# Shaping a helical minibinder against an organic solvent tolerance-like domain

The binder covers a surface built mainly from the strands and connecting loops of an organic solvent tolerance-like N-terminal domain-containing protein from a Gammaproteobacteria bacterium. Hydrophobic side chains lie across the strands, with acidic residues around them. The structures and binding effects described here are computational estimates, and only experiments could confirm them.

Target sequence: MHRLRISRISTRFVILASLLSAQSYALETDKSQDVQWSADGNSVMSMRDGLRILEMSGNVQVTQGTLIINGDDAVFERDATTNELNKVTVHGSPVRYQQQLDEEGGMVVGTSETLSFYTDQIDGETIVELLGEASIQSPDSTMKCKSITYLADQDLIKEAAGPCEGMLNSTSN

Starting binder, 83 residues: QKKSKELEEAFRALLRMLRALLRNKKYRSPEGYAELLKLYKLFKEIIEEAEDNPELRAIAAFNLMKLMRMLRKTRRAIEEAEQ

Computed backbone of the complex, before any changes:
Amino acid sequence: MHRLRISRISTRFVILASLLSAQSYALETDKSQDVQWSADGNSVMSMRDGLRILEMSGNVQVTQGTLIINGDDAVFERDATTNELNKVTVHGSPVRYQQQLDEEGGMVVGTSETLSFYTDQIDGETIVELLGEASIQSPDSTMKCKSITYLADQDLIKEAAGPCEGMLNSTSN
Amino acid sequence: QKKSKELEEAFRALLRMLRALLRNKKYRSPEGYAELLKLYKLFKEIIEEAEDNPELRAIAAFNLMKLMRMLRKTRRAIEEAEQ
Repeated sequence: MHRLRISRISTRFVILASLLSAQSYALETDKSQDVQWSADGNSVMSMRDGLRILEMSGNVQVTQGTLIINGDDAVFERDATTNELNKVTVHGSPVRYQQQLDEEGGMVVGTSETLSFYTDQIDGETIVELLGEASIQSPDSTMKCKSITYLADQDLIKEAAGPCEGMLNSTSN
Repeated sequence: QKKSKELEEAFRALLRMLRALLRNKKYRSPEGYAELLKLYKLFKEIIEEAEDNPELRAIAAFNLMKLMRMLRKTRRAIEEAEQ
């Protein structure tokens, strides 16, 4: 007869260990969470150029684990064939972004007029683009520019466009 | 202007090296500490030489502060392992 019930017990031990590790690395586990949203206003779905487009407005909130984006309206772009989420674009006055870093790293906060959130298809890294009066603050520093491309998985800045205000946050150590 | 573009290219190369090091979780070792320290010094040089490129200086400074935190954490981890 079958002994598959023993494997279920072993699987539960692995899941519990993974959950403990996930709590230690909250930022790293955000990518495995569902992207959820809410909006007070109208939502419109359409199909365009192989994309499934969902537009929403009115106190929009987008979440993925500890990642939270708040704005006035948003556009979700999904691949029409695979239904995979390609990109989320949020507009606001300002858009506010926040996410927990690892358990020792604190929290990152960003603001801008427009925010794009997507996964780089080549390396699988999470990209947050802050466009228009962009600001980002981590435990270690603060930066303000016209635009900022933030590498959320590693808490690094890839690119920025000026004018930047030269907001070098000296160490608070 | 030619020097500023060369500094931007150097920054992008250093960023690629830092990202690769961080993906390799072995950076929490004496060897990793040495590599982090090398990158820290090179980012610092870019900041000092980029006085006429405020965008590059701002990006490099943000990433440098992250490196400083990583260096402190890695040194602490090495010291705890020696006990």

Binder helix 1 lays L15 and L18 against target L156. Helix 3 rests F62 among target I136, M143 and I157, and extends R69 toward target D140. Each variant is made from the incumbent, the best design so far, and compared with it.

## 1. L22→G, E55→N, A61→I, N63→M

These four mutations are predicted to weaken binding greatly. Glycine at 22 gives up most of the packing against target Q154, and it also tends to destabilize helices. M63 packs on target L156 and I157 but cannot make the asparagine's hydrogen bond to the I157 backbone. N55 trades contact with target G162 for a backbone hydrogen bond to C164, while I61 only grazes target L168. The losses at 22 and 63 are plausible causes, though neither is isolated. The starting design remains the incumbent.

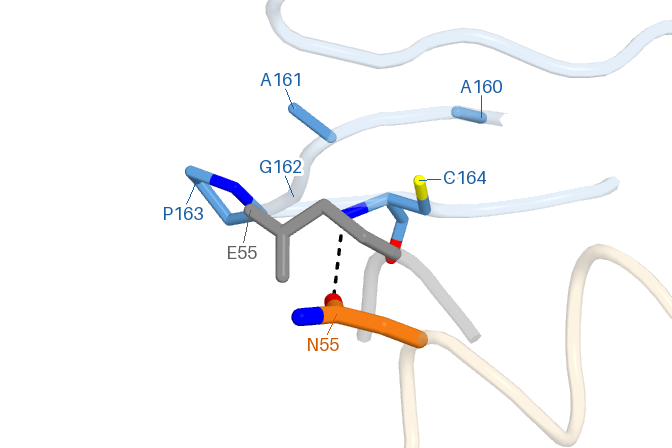
Binder E55→N beside target A160 to C164, with the old side chain in gray, the new one in orange and target residues in blue. The close-ups each come from a single predicted structure, whose polar contacts are dashed; the text follows the consensus of the predictions, so the two can differ.

## 2. M65→T, K73→R

With this pair, predicted binding is essentially unchanged. T65 still packs on target D140 and also touches L168. R73 keeps the lysine's salt bridges to target D102 and E104, as suits an exchange that preserves charge. The pose shifts, and binder F62 loses contact with target S141. Neither mutation is kept.

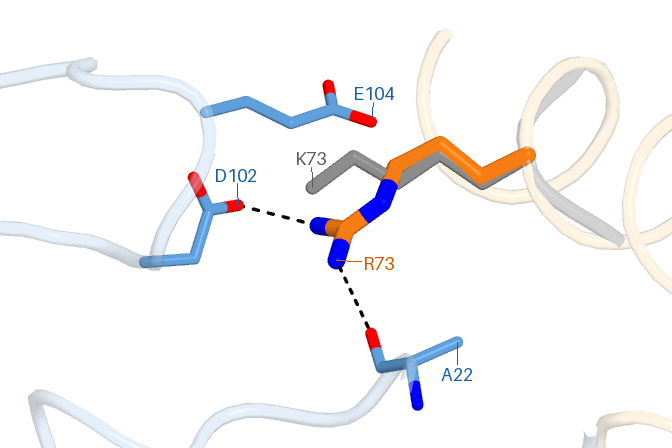
Binder K73→R near target A22, D102 and E104, with the old binder laid onto the new pose.

## 3. L22→I, K66→T

This variant is predicted to strengthen binding. I22 packs on target Q154 as leucine did. T66 preserves the lysine's packing on target D155 and L156 and adds hydrogen bonds to D155, including its backbone. Binder F62 also gains contact with D155, while R19 loses its salt bridge to target E125.

Threonine offers a hydroxyl and a methyl group close to the helix, which may suit adjacent polar and hydrophobic partners. That makes it the likelier contributor, although the mutations are not tested separately. Both pass into the new incumbent.

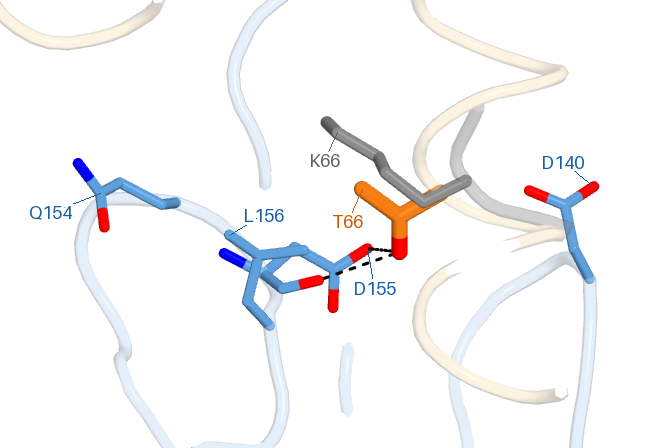
Binder K66→T with target D140, Q154, D155 and L156.

## 4. L18→M, A58→K

Predicted binding weakens with these two mutations. M18 retains the leucine's contact with target L156. K58, however, packs on target C164 in place of M143, and binder R19 loses a hydrogen bond to target Q154. A long, charged side chain may fit poorly where alanine sat against a methionine. The incumbent stands.

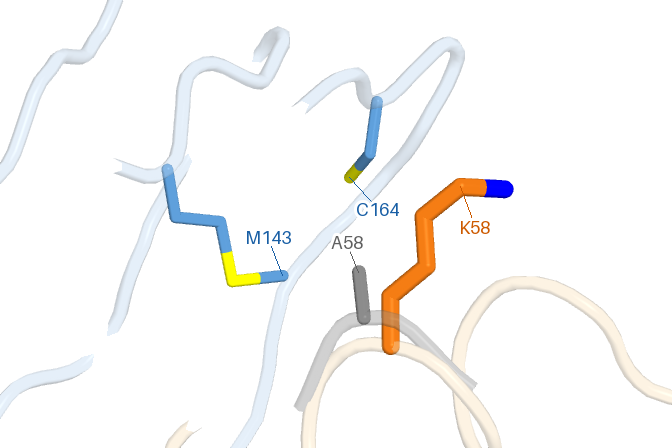
Binder A58→K with target M143 and C164.

## 5. I22→Q, R76→K

The prediction here is for little change in binding. Q22 still packs on target Q154 and adds hydrogen bonds to it, including one to the backbone. K76 fails to maintain the arginine's salt bridge with target E104, and the pose shifts, taking binder F62 away from target D155. Gains and losses may cancel, or these contacts may matter little. The variant is set aside.

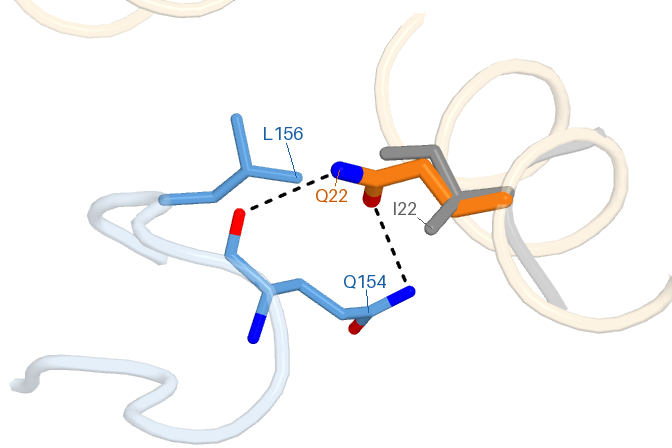
Binder I22→Q beside target Q154 and L156, with the old binder laid onto the new pose.

## 6. T66→N, R69→M

Together these mutations are predicted to weaken binding sharply. N66 keeps the hydrogen bonds to target D155 but loses the threonine's packing on D155 and L156. R69 forms salt bridges with target D140 and D155, whereas neutral M69 scarcely reaches D140. The pose shifts, and binder F62 loses contact with target S138 and D155. Hydrogen bonds at 66 apparently cannot make up for the combined loss of packing and charge pairing. The incumbent keeps T66 and R69.

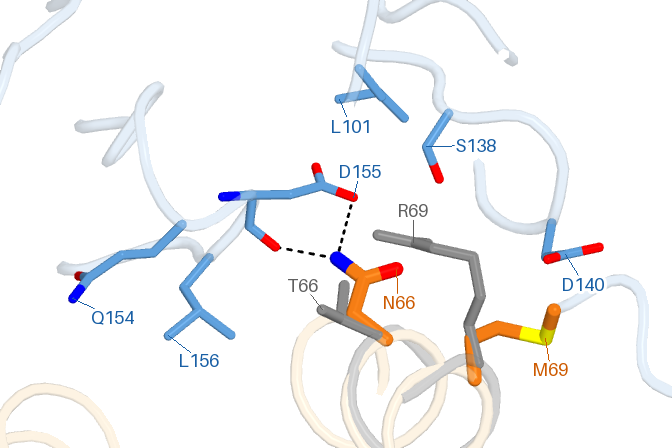
Binder T66→N and R69→M with target L101, S138, D140 and Q154 to L156.

## 7. I59→Y, A61→L, F62→I, K73→L

A large weakening of binding is predicted for this set. The F62 ring spans a broad patch of the target; the smaller I62 keeps S141, M143 and I157 but loses I136, S138, Y150 and D155. Y59 gains a hydrogen bond to the target K158 backbone while giving up packing on E159 and A160. L61 reaches target L168, and L73 packs on target E104, which the lysine only brushed. The pose shifts as well. Poorer filling of the central patch is a reasonable explanation, and all four mutations are discarded.

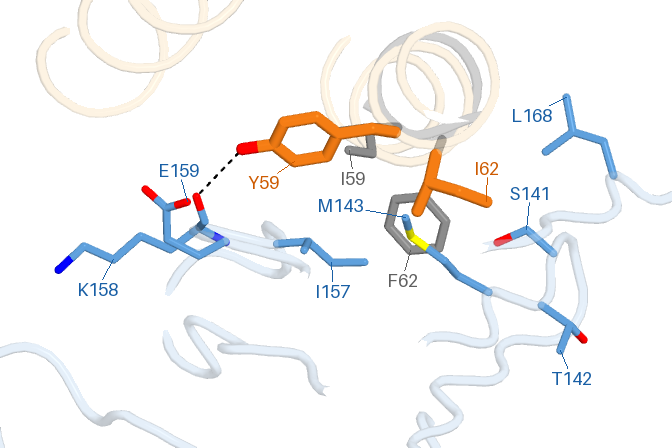
Binder F62→I and I59→Y with target S141 to M143, I157 to E159 and L168, the old binder laid onto the new pose.

## 8. I59→M, A61→M

The two methionines are predicted to strengthen binding. M59 keeps the isoleucine's partners, target M143, I157, E159 and A160. M61 packs on target L168, where alanine made no lasting contact. Flexible hydrophobic side chains may extend the interface without disturbing its center. Reaching L168 is no guarantee, however, since L61 does so in variant 7. This design becomes the incumbent.

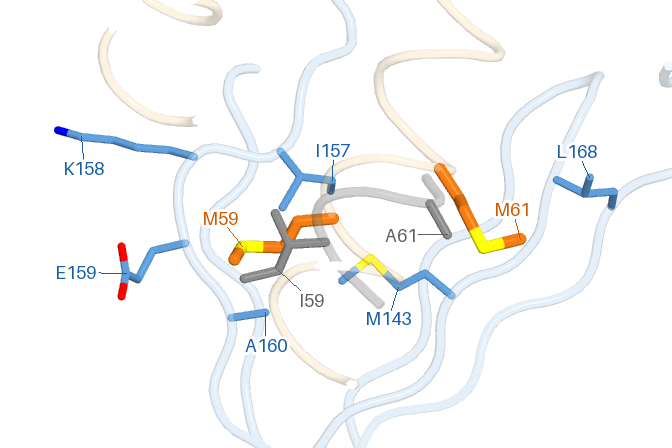
Binder I59→M and A61→M with target M143, I157 to A160 and L168.

## 9. Y27→D, M65→A, M68→I, K73→R

Binding is predicted to strengthen with these four mutations. A65 retains contact with target D140 but gives up L168 and S172. I68 leaves target N173 and only skims S172. R73 forms a salt bridge with target E103, where the lysine paired with D102.

Loop position 27 has no steady target contact before or after. Its neighbor R28, however, now forms a salt bridge with target D102, packs on Y25 and hydrogen bonds to the S24 backbone. The benefit may therefore be indirect, arising from a repositioned loop, and cannot be assigned to one mutation. All four enter the incumbent.

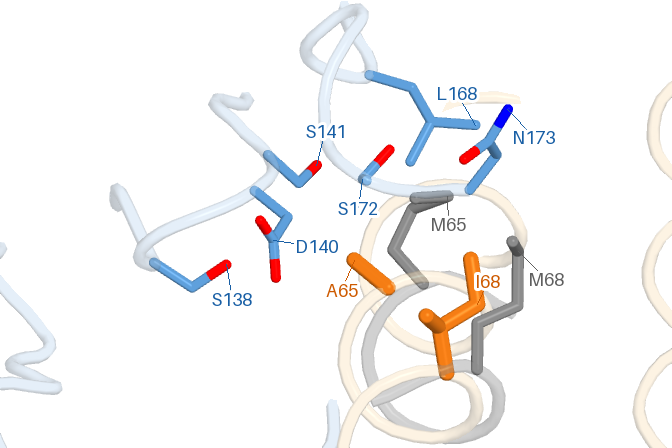
Binder M65→A and M68→I with target S138, D140, S141, L168, S172 and N173.

## 10. F62→S, T66→R

This pair is predicted to weaken binding. Serine makes only glancing contacts where phenylalanine packed on target I136, S138, M143, Y150 and I157. R66 looks well accommodated: it keeps the packing on target D155 and L156 and the D155 backbone hydrogen bond, and adds a salt bridge to D155 and a hydrogen bond to S141. As in variant 7, losing the ring seems the likelier cost. The incumbent is unchanged.

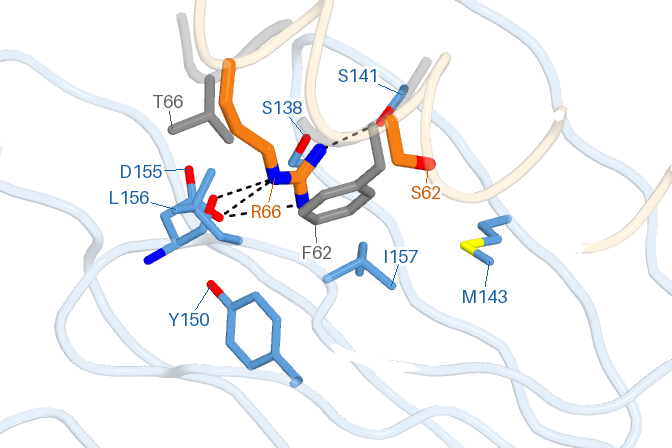
Binder T66→R and F62→S with target S138, S141, M143, Y150 and D155 to I157.

## 11. L15→M, E55→L, A58→P, R69→Q

Weaker binding is predicted for this combination. M15 keeps target L156 but loses K158. L55 packs on target A160 and A161, abandoning G162 and the hydrogen bond to the C164 backbone. P58 adds target C164 and E165 to its M143 contact, although proline can strain a helix. Q69 offers a hydrogen bond to target D140 in place of salt bridges with E103, D140 and D155, and binder R73 also loses its bridge to E103. Any of these changes could contribute, and none is retained.

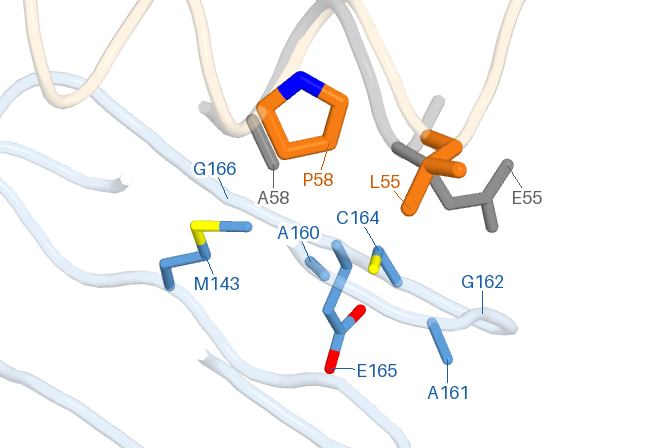
Binder E55→L and A58→P with target M143, A160 to G162 and C164 to G166.

## 12. I22→V, E55→R, N63→S, R69→Q

These mutations are predicted to weaken binding. V22 still packs on target Q154. R55 loses the hydrogen bond to the target C164 backbone but gains one to A160, along with a salt bridge to E159. S63 appears too short to reproduce the asparagine's packing on target L156 and I157 or its backbone hydrogen bond. Q69 again exchanges salt bridges for a hydrogen bond to target D140. Together with variants 6 and 11, this suggests that the acidic patch favors a positive charge at 69. The incumbent holds.

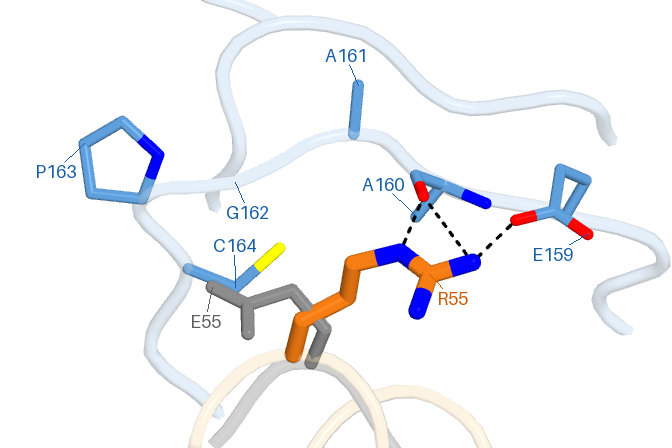
Binder E55→R with target E159 to C164.

## 13. R23→Q, M61→L

This variant leaves predicted binding about level. Position 23 makes only marginal contact with target E125 and Q154 as either residue. L61 keeps target L168 while losing M167. Leucine thus seems acceptable at 61, which points to the other mutations as the trouble in variant 7. The incumbent is retained.

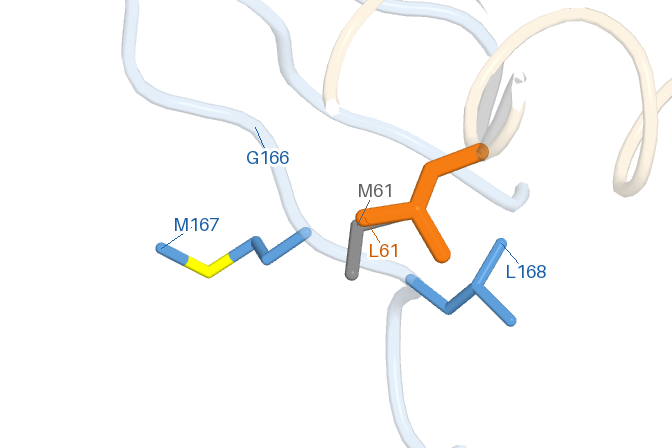
Binder M61→L with target G166, M167 and L168.

## 14. F11→I, L15→W, M61→S, T66→F

This set is predicted to weaken binding severely. The variant has no reliable modelled pose, so its contacts cannot explain the result. In the incumbent, F11 lightly touches target I157 and K158, L15 packs on L156 and K158, M61 covers M167 and L168, and T66 hydrogen bonds to D155. Large rings at 15 and 66 might crowd the region around target L156, and phenylalanine lacks the threonine's hydroxyl. The variant is dropped.

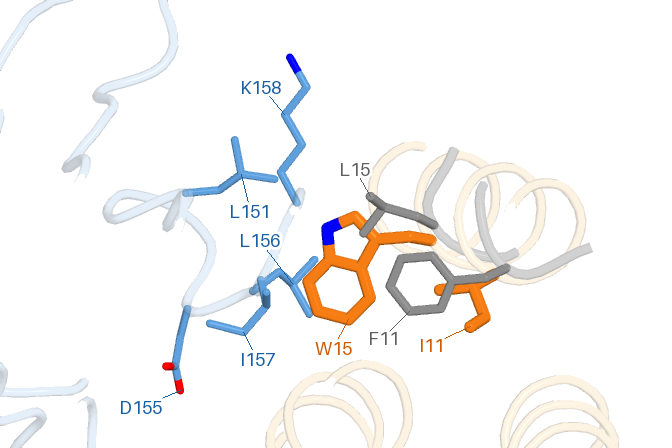
Binder L15→W and F11→I with target L151 and D155 to K158, the variant laid onto the incumbent's pose.

## 15. T74→A, R75→K

No appreciable change in binding is predicted. Neither helix 3 position contacts the target steadily, before or after mutation, which probably explains the tolerance. Binder F62 picks up contact with target S141 without evident benefit. The incumbent stays.

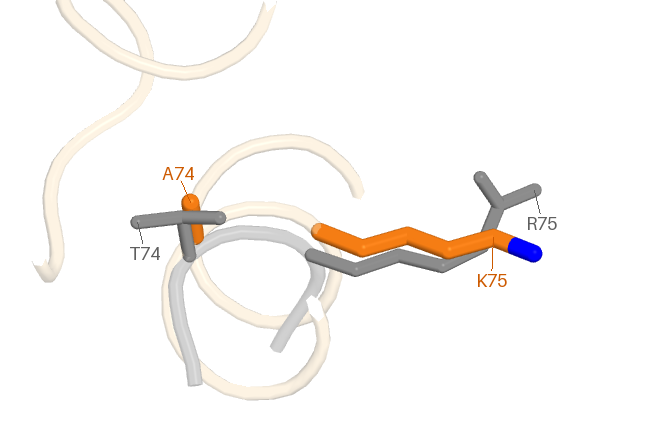
Binder T74→A and R75→K, with no target residue close enough to be drawn.

## The resulting design

The best design overall is variant 9, which carries L22→I, Y27→D, I59→M, A61→M, M65→A, K66→T, M68→I and K73→R. Its interface is modelled with confidence, and it is predicted to bind far more strongly than the starting design.

Final binder: QKKSKELEEAFRALLRMLRALIRNKKDRSPEGYAELLKLYKLFKEIIEEAEDNPELRAMAMFNLATLIRMLRRTRRAIEEAEQ

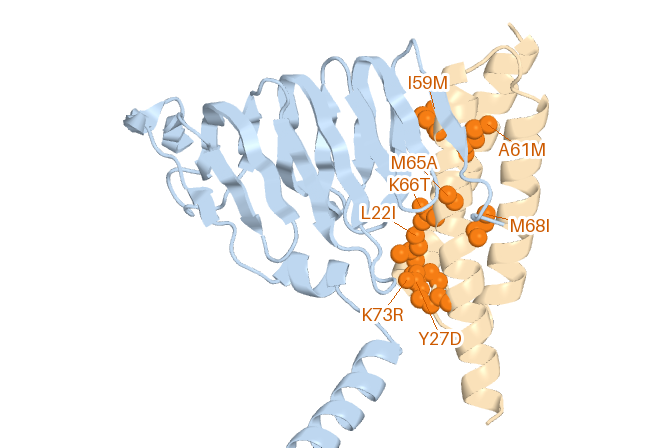
The final complex, with the target in pale blue, the binder in pale orange and side chains that differ from the start as orange spheres.

## What the target asks of a binder

The predictions favor a hydrophobic center on helix 3. Binder F62 spreads an aromatic ring across target I136, M143, Y150 and I157. Around it, A58 fits against target M143, M59 covers I157 to A160, and methionine or leucine at 61 reaches L168. On helix 1, leucines at 15 and 18 cover target L156, while position 22 accepts isoleucine or glutamine against Q154.

Beside this center, the favored polar side chains meet the target's backbone: binder N63 at I157, T66 at D155 and E55 at C164. Positive charges suit the acidic rim, with binder R69 among target E103, D140 and D155, supported by R19 at D123, R28 at D102 and R73 at E103.

The predictions argue against shrinking F62, neutralizing R69, replacing N63, putting lysine or proline at 58, or placing large rings at 15 and 66. Each of these changes is tested only alongside others, so the patterns across variants are firmer than the verdict on any single mutation.